Client: The target is a rhodanese-related sulfurtransferase from Mucilaginibacter: MSLLTELLLSPGTVVVDVRSPEEFNSGHAEASINIPLNELNTRLEELKQMKNIILCCASGMRSQMASQLLKQYGIDCCDGGSWVTIKNYSMN

The starting minibinder is: SITLRGLFKKIFAAVDALGKGESAETLQNMINEIAYDLTHIPKKDFFKEVFRLMKKMSPKLRQLYDFVMAAVLEEYDKKMAELEAAQNQ

Predicted complex (target, then binder):
Amino acid sequence: MSLLTELLLSPGTVVVDVRSPEEFNSGHAEASINIPLNELNTRLEELKQMKNIILCCASGMRSQMASQLLKQYGIDCCDGGSWVTIKNYSMN
Amino acid sequence: SITLRGLFKKIFAAVDALGKGESAETLQNMINEIAYDLTHIPKKDFFKEVFRLMKKMSPKLRQLYDFVMAAVLEEYDKKMAELEAAQNQ
């Protein structure tokens, strides 16, 4: 069981999908929320209230960028990579 | 001939174009070219330079850079999906 899987099972974990709204609406991990990469800096107060943040996107490129952005603002987070991988762990 | 230095020259040209209010079409063409070039650059080298530069940016430059990067990475993902589909045929 990976660290990512353990975090997904933890109470209070929020999966944040940083893809565009169009991509998110076409399919996303269950219970994930969409905050596009270019909007993260406008929603920092919301993000600071989250206990455990797992970032995801299509290929892992945007989630890697997003994790560094949040860490620069002092917000702990985990780069979860592809939303498809997250969805598969969430569905059993 | 596609190099990390050349990639970032194109990124900053797009940042400059965005700051000058160039047309959406012009900016999208620049984004498409950058995303294509990025498919030829190792991800570790790319992100190492991304994070190095982020430390040096003013808040205004950072906003433009973040916008361009989000657009580039969205387009990059589209290109990688196309390449993967072609390889699996």

How does it sit?

Consultant: Mainly through helices 3 and 4. Binder L38, K43, F46, F47, L73 and Y76 surround target M61, while binder F47 and M69 meet target M65. Binder D77 hydrogen-bonds to target S59 and forms a salt bridge with target R62. All structures and binding effects here are predictions, not measurements.

Client: Taking the best design so far as the baseline, does D77N strengthen, weaken or preserve binding?

Consultant: Preserves it, by this estimate. The contacts with target A58 and S59 and the salt bridge give way to hydrogen bonds with target R62 and the V18 backbone. The pose differs, so this says little about the salt bridge alone. We keep D77.

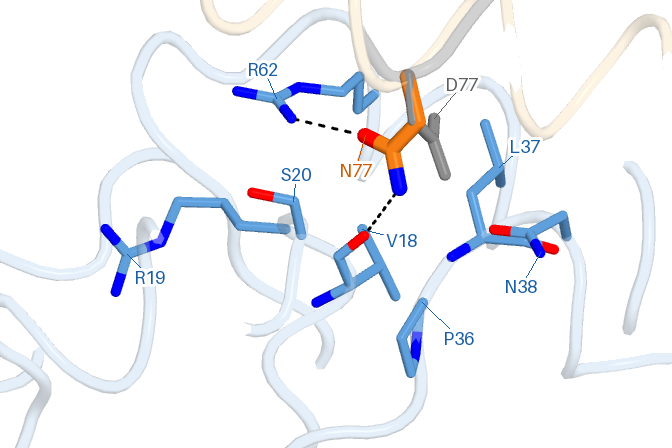
D77N, with the old binder laid onto the new pose, near target V18, S20 and R62 (old side chain gray, new orange, target blue). Throughout, dashed lines are the polar contacts of just the one model drawn; only those that persist from model to model count as bonds in the text.

Client: Tell me whether F47H binds better or worse than the baseline.

Consultant: Neither; predicted binding is about equal. Phenylalanine touches target M61, Q64 and M65. Histidine keeps only Q64 but hydrogen-bonds to it, which may compensate. F47 stays.

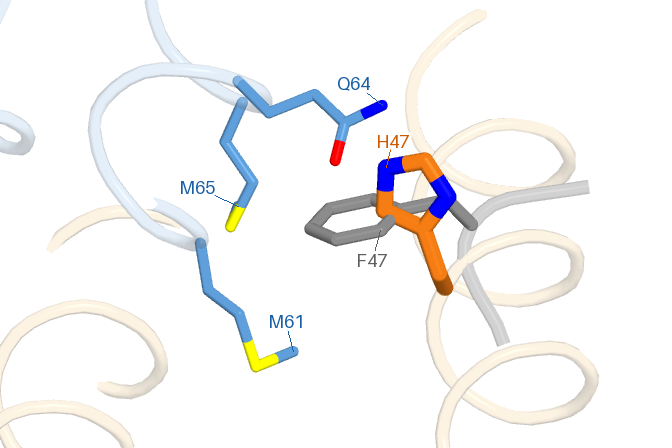
F47H beside target M61, Q64 and M65.

Client: Describe how the E74W variant compares.

Consultant: It is predicted to bind more weakly. Glutamate lies against target R62, near the like-charged E23. Tryptophan would remove that repulsion but may be too bulky for this polar patch. Without a reliable pose, that is conjecture.

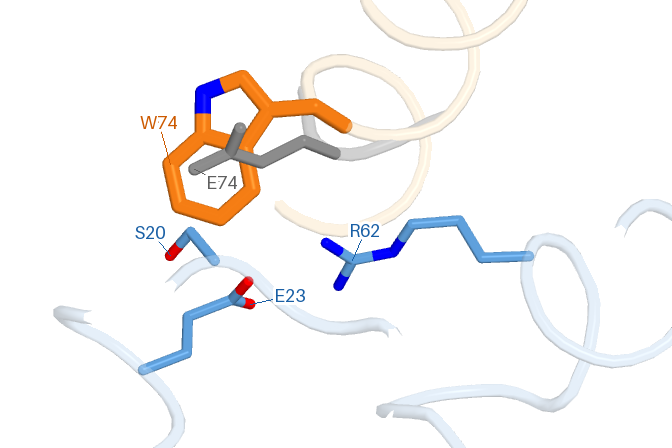
E74W beside target S20, E23 and R62.

Client: Should we consider F46G a downgrade?

Consultant: Yes, a large predicted downgrade. The ring rests on target M61, and the glycine variant cannot be placed with confidence. Glycine probably both removes packing and loosens helix 3.

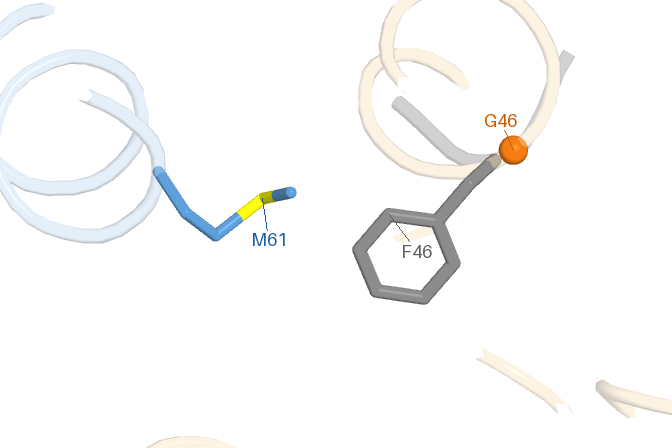
F46G beside target M61.

Client: Verdict on D66M?

Consultant: Highly beneficial, as modelled. Aspartate, on helix 4, only grazes target M65 and L69, whereas methionine settles against both and L37. A flexible, nonpolar chain likely suits this hydrophobic patch better than a charge. Binder F51 also gains target L69 and Q72, and binder R62 moves its hydrogen bond from target Q72 to Y73. This becomes the baseline.

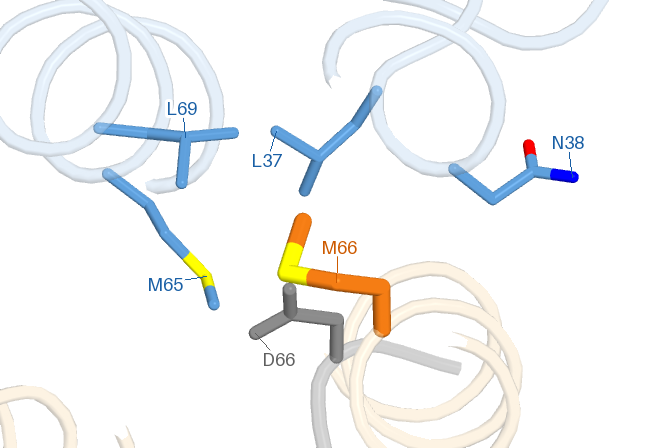
D66M beside target L37, M65 and L69.

Client: Would you expect A70G to strengthen, weaken or preserve binding?

Consultant: Weaken it, by this estimate. Alanine's methyl sits against target L37 and N38, while glycine merely brushes target L37 and R62. Even this small group seems to fill useful space, and alanine also favors a helix.

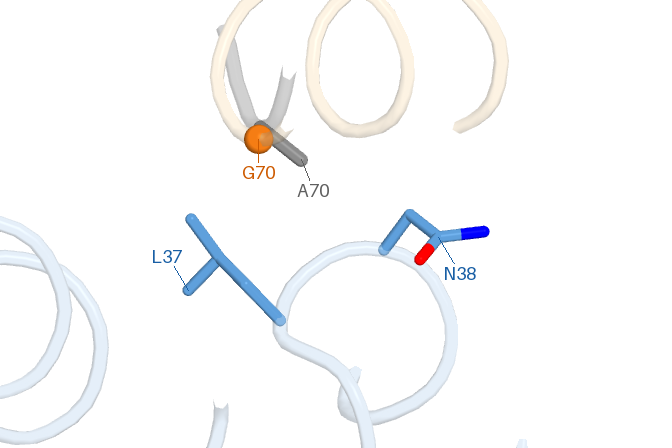
A70G beside target L37 and N38.

Client: Is D77P better or worse than the baseline?

Consultant: Far worse, the predictions say. Proline touches target S59 but gives up the hydrogen bond to it and the salt bridge to target R62. Binder E74 also loses its bond to target S20. Since asparagine is tolerated in the starting design, distortion of helix 4 may matter more than the lost charge.

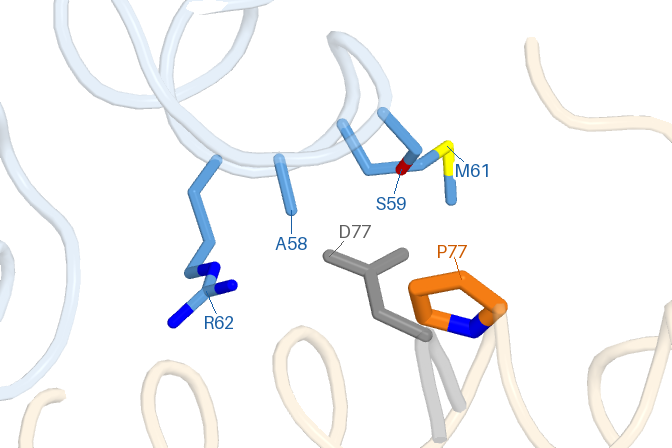
D77P beside target A58, S59 and R62.

Client: How does the M69L variant bind?

Consultant: About as the baseline does, computationally. Either side chain rests on target M65, suggesting that both supply enough nonpolar surface, although binder M54 loses target L69. We keep M69.

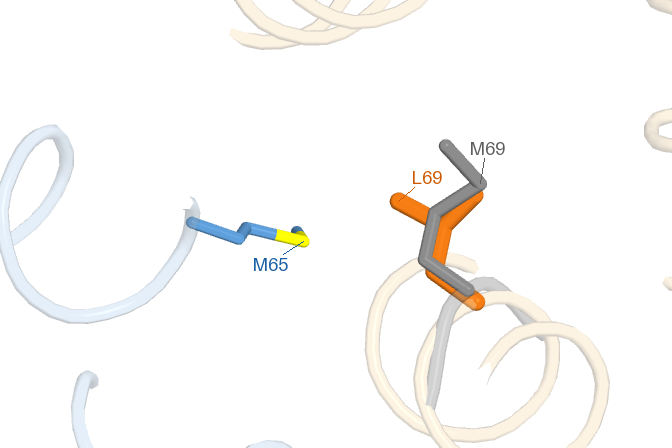
M69L beside target M65.

Client: Is L73P a downgrade?

Consultant: Yes, a severe one is predicted. Leucine nestles among target M61, R62 and M65, and no dependable pose emerges with proline. Lacking a backbone NH, proline probably disrupts helix 4 at the heart of the interface.

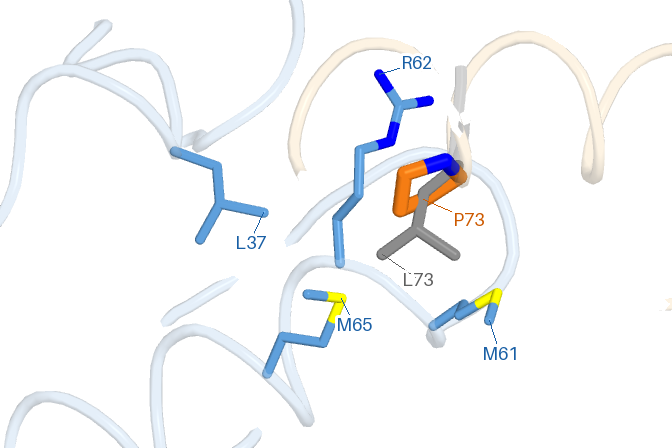
L73P beside target M61, R62 and M65.

Client: Your verdict on L73D?

Consultant: Detrimental, as modelled. Aspartate still touches target M61 and forms a salt bridge with target R62, but loses M65. The pose shifts, and binder F47 also leaves target M65. The new charge pair apparently cannot replace leucine's hydrophobic fit.

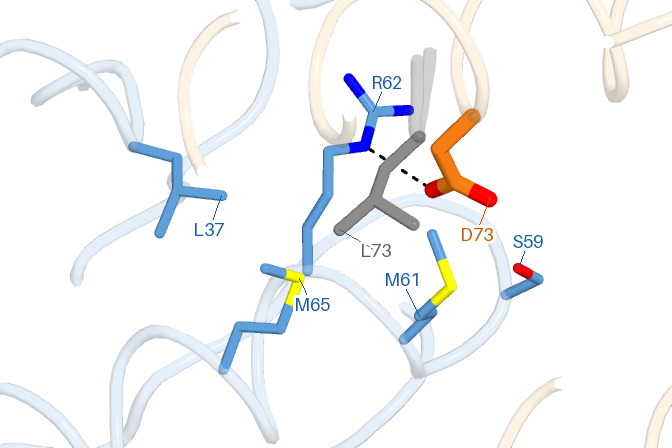
L73D beside target M61, R62 and M65.

Client: What is your best estimate for M66A?

Consultant: It greatly weakens predicted binding. Of target L37, M65 and L69, alanine reaches only L69, and binder F51 loses target L69 and Q72. Being nonpolar seems insufficient here without length.

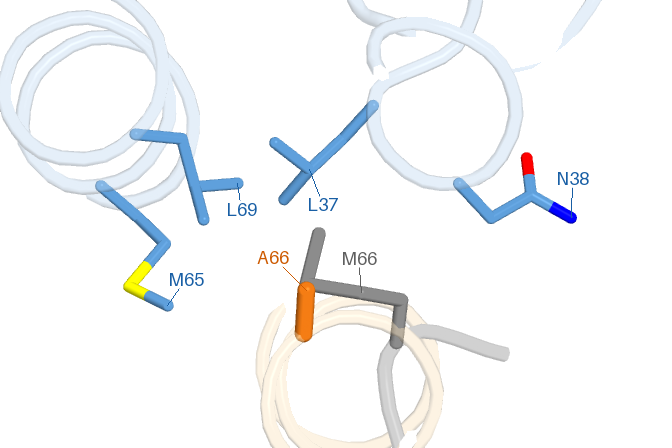
M66A beside target L37, M65 and L69.

Client: Does M66R leave binding better or worse?

Consultant: Much worse, by prediction. Arginine touches target N41 instead of methionine's three hydrophobic partners, and binder R62 loses its bond to target Y73. Length seems no help when the chain ends in a charge.

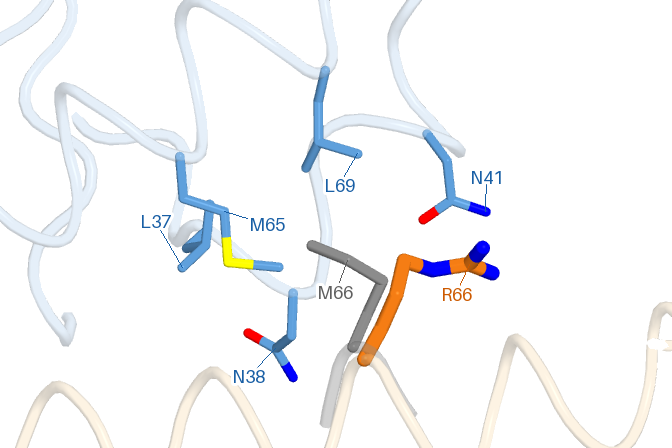
M66R beside target L37, N41, M65 and L69.

Client: Describe how M54K compares with the baseline.

Consultant: It is expected to bind more weakly. Lysine, on helix 3, touches target L69 as methionine does, so that contact does not explain the drop. Binder R62 loses its bond to target Y73, which may contribute.

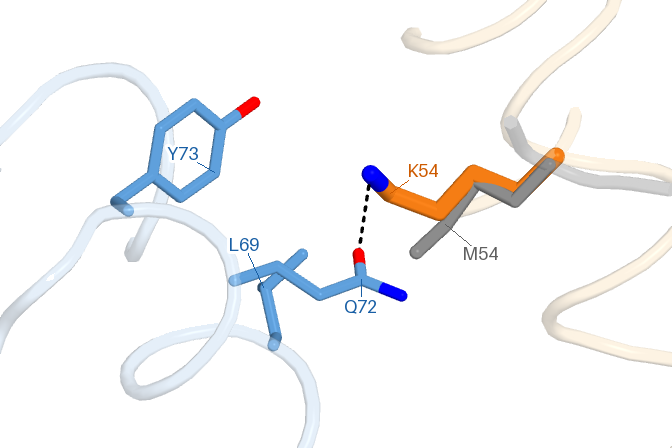
M54K beside target L69, Q72 and Y73.

Client: Should F47Y count as a downgrade?

Consultant: Yes, a predicted downgrade. Tyrosine keeps target M61, Q64 and M65 and adds a hydrogen bond to the M61 backbone, while binder F51 loses target Q72. Accommodating the hydroxyl may cost more than the bond repays.

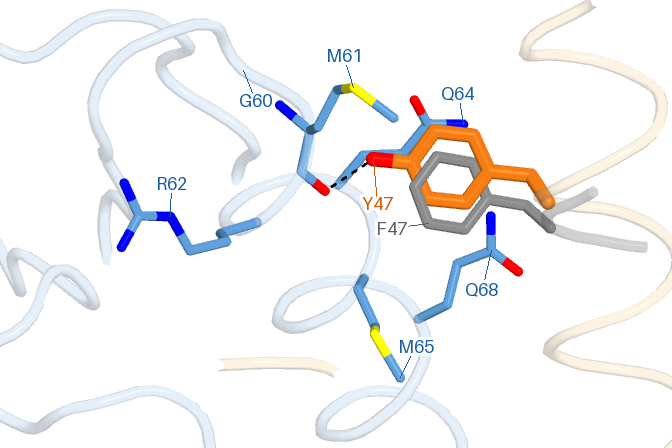
F47Y beside target M61, Q64 and M65.

Client: Verdict on F51E?

Consultant: Beneficial, as computed. Phenylalanine lies across target M65, Q68, L69 and Q72. Glutamate instead makes a salt bridge with target K71 and a backbone hydrogen bond with Q68, while binder F46 and V50 gain target M65. The charge pair plausibly helps while neighbors take over the packing. This variant, with D66M, becomes the baseline.

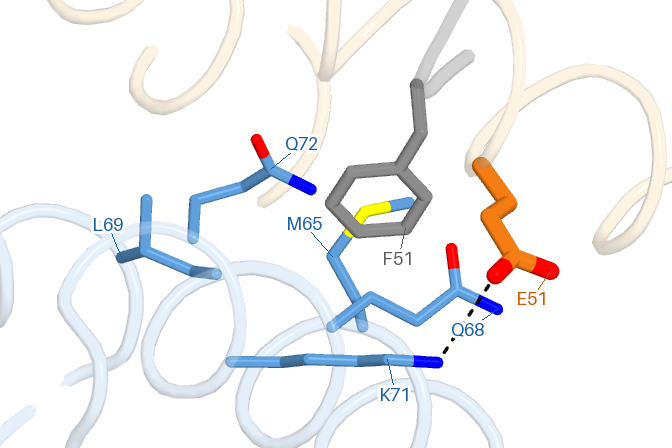
F51E beside target M65, Q68, L69, K71 and Q72.

Client: Does the binder substitution R62L strengthen, weaken or preserve binding?

Consultant: Strengthens it, by this estimate. Leucine gives up the hydrogen bond to target Y73, yet keeps contact with L69 and Y73 and adds N41. Nearby contacts rearrange, with binder Y65 gaining target M65. Leucine probably extends the hydrophobic face beside binder M66, and it is carried forward.

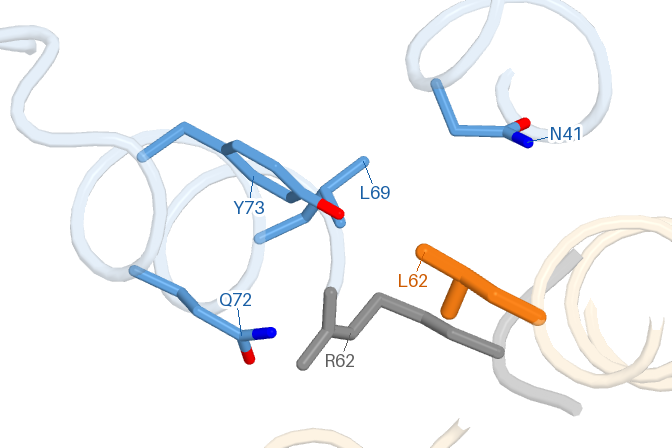
Binder R62L beside target N41, L69 and Y73.

Client: Which design is best overall?

Consultant: The one carrying D66M, F51E and R62L, predicted to bind far better than the start, with a confidently modelled interface: SITLRGLFKKIFAAVDALGKGESAETLQNMINEIAYDLTHIPKKDFFKEVERLMKKMSPKLLQLYMFVMAAVLEEYDKKMAELEAAQNQ

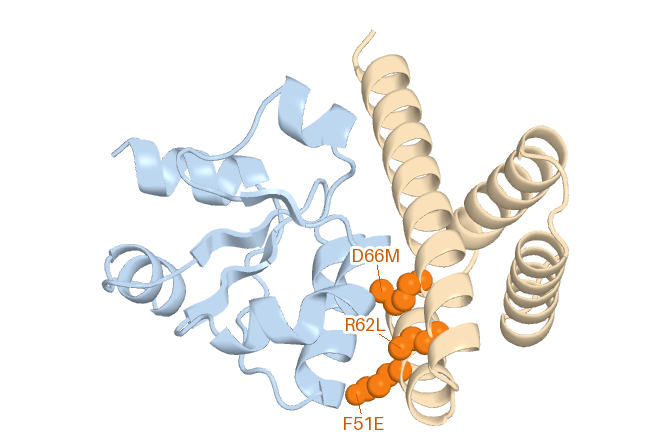
The final complex, with the target pale blue, the binder pale orange and the substituted side chains as orange spheres.

Client: What does this target want from a binder?

Consultant: The predictions favor a hydrophobic face over target L37, M61, M65 and L69. On the binder, that means long, nonpolar methionine at 66, leucine at 62 and 73, alanine at 70, phenylalanine at 46 and methionine at 54. Position 69 accepts methionine or leucine, and 47 accepts phenylalanine or histidine but fares worse with tyrosine.

Around that face, they favor acidic side chains opposite positive charges: binder E51 near target K71, and binder D77 against target R62, though asparagine at 77 does about as well in another pose. They disfavor charge at binder 66, shortening it to alanine, aspartate at 73, lysine at 54, tryptophan at 74, and glycine or proline at the helical positions tried.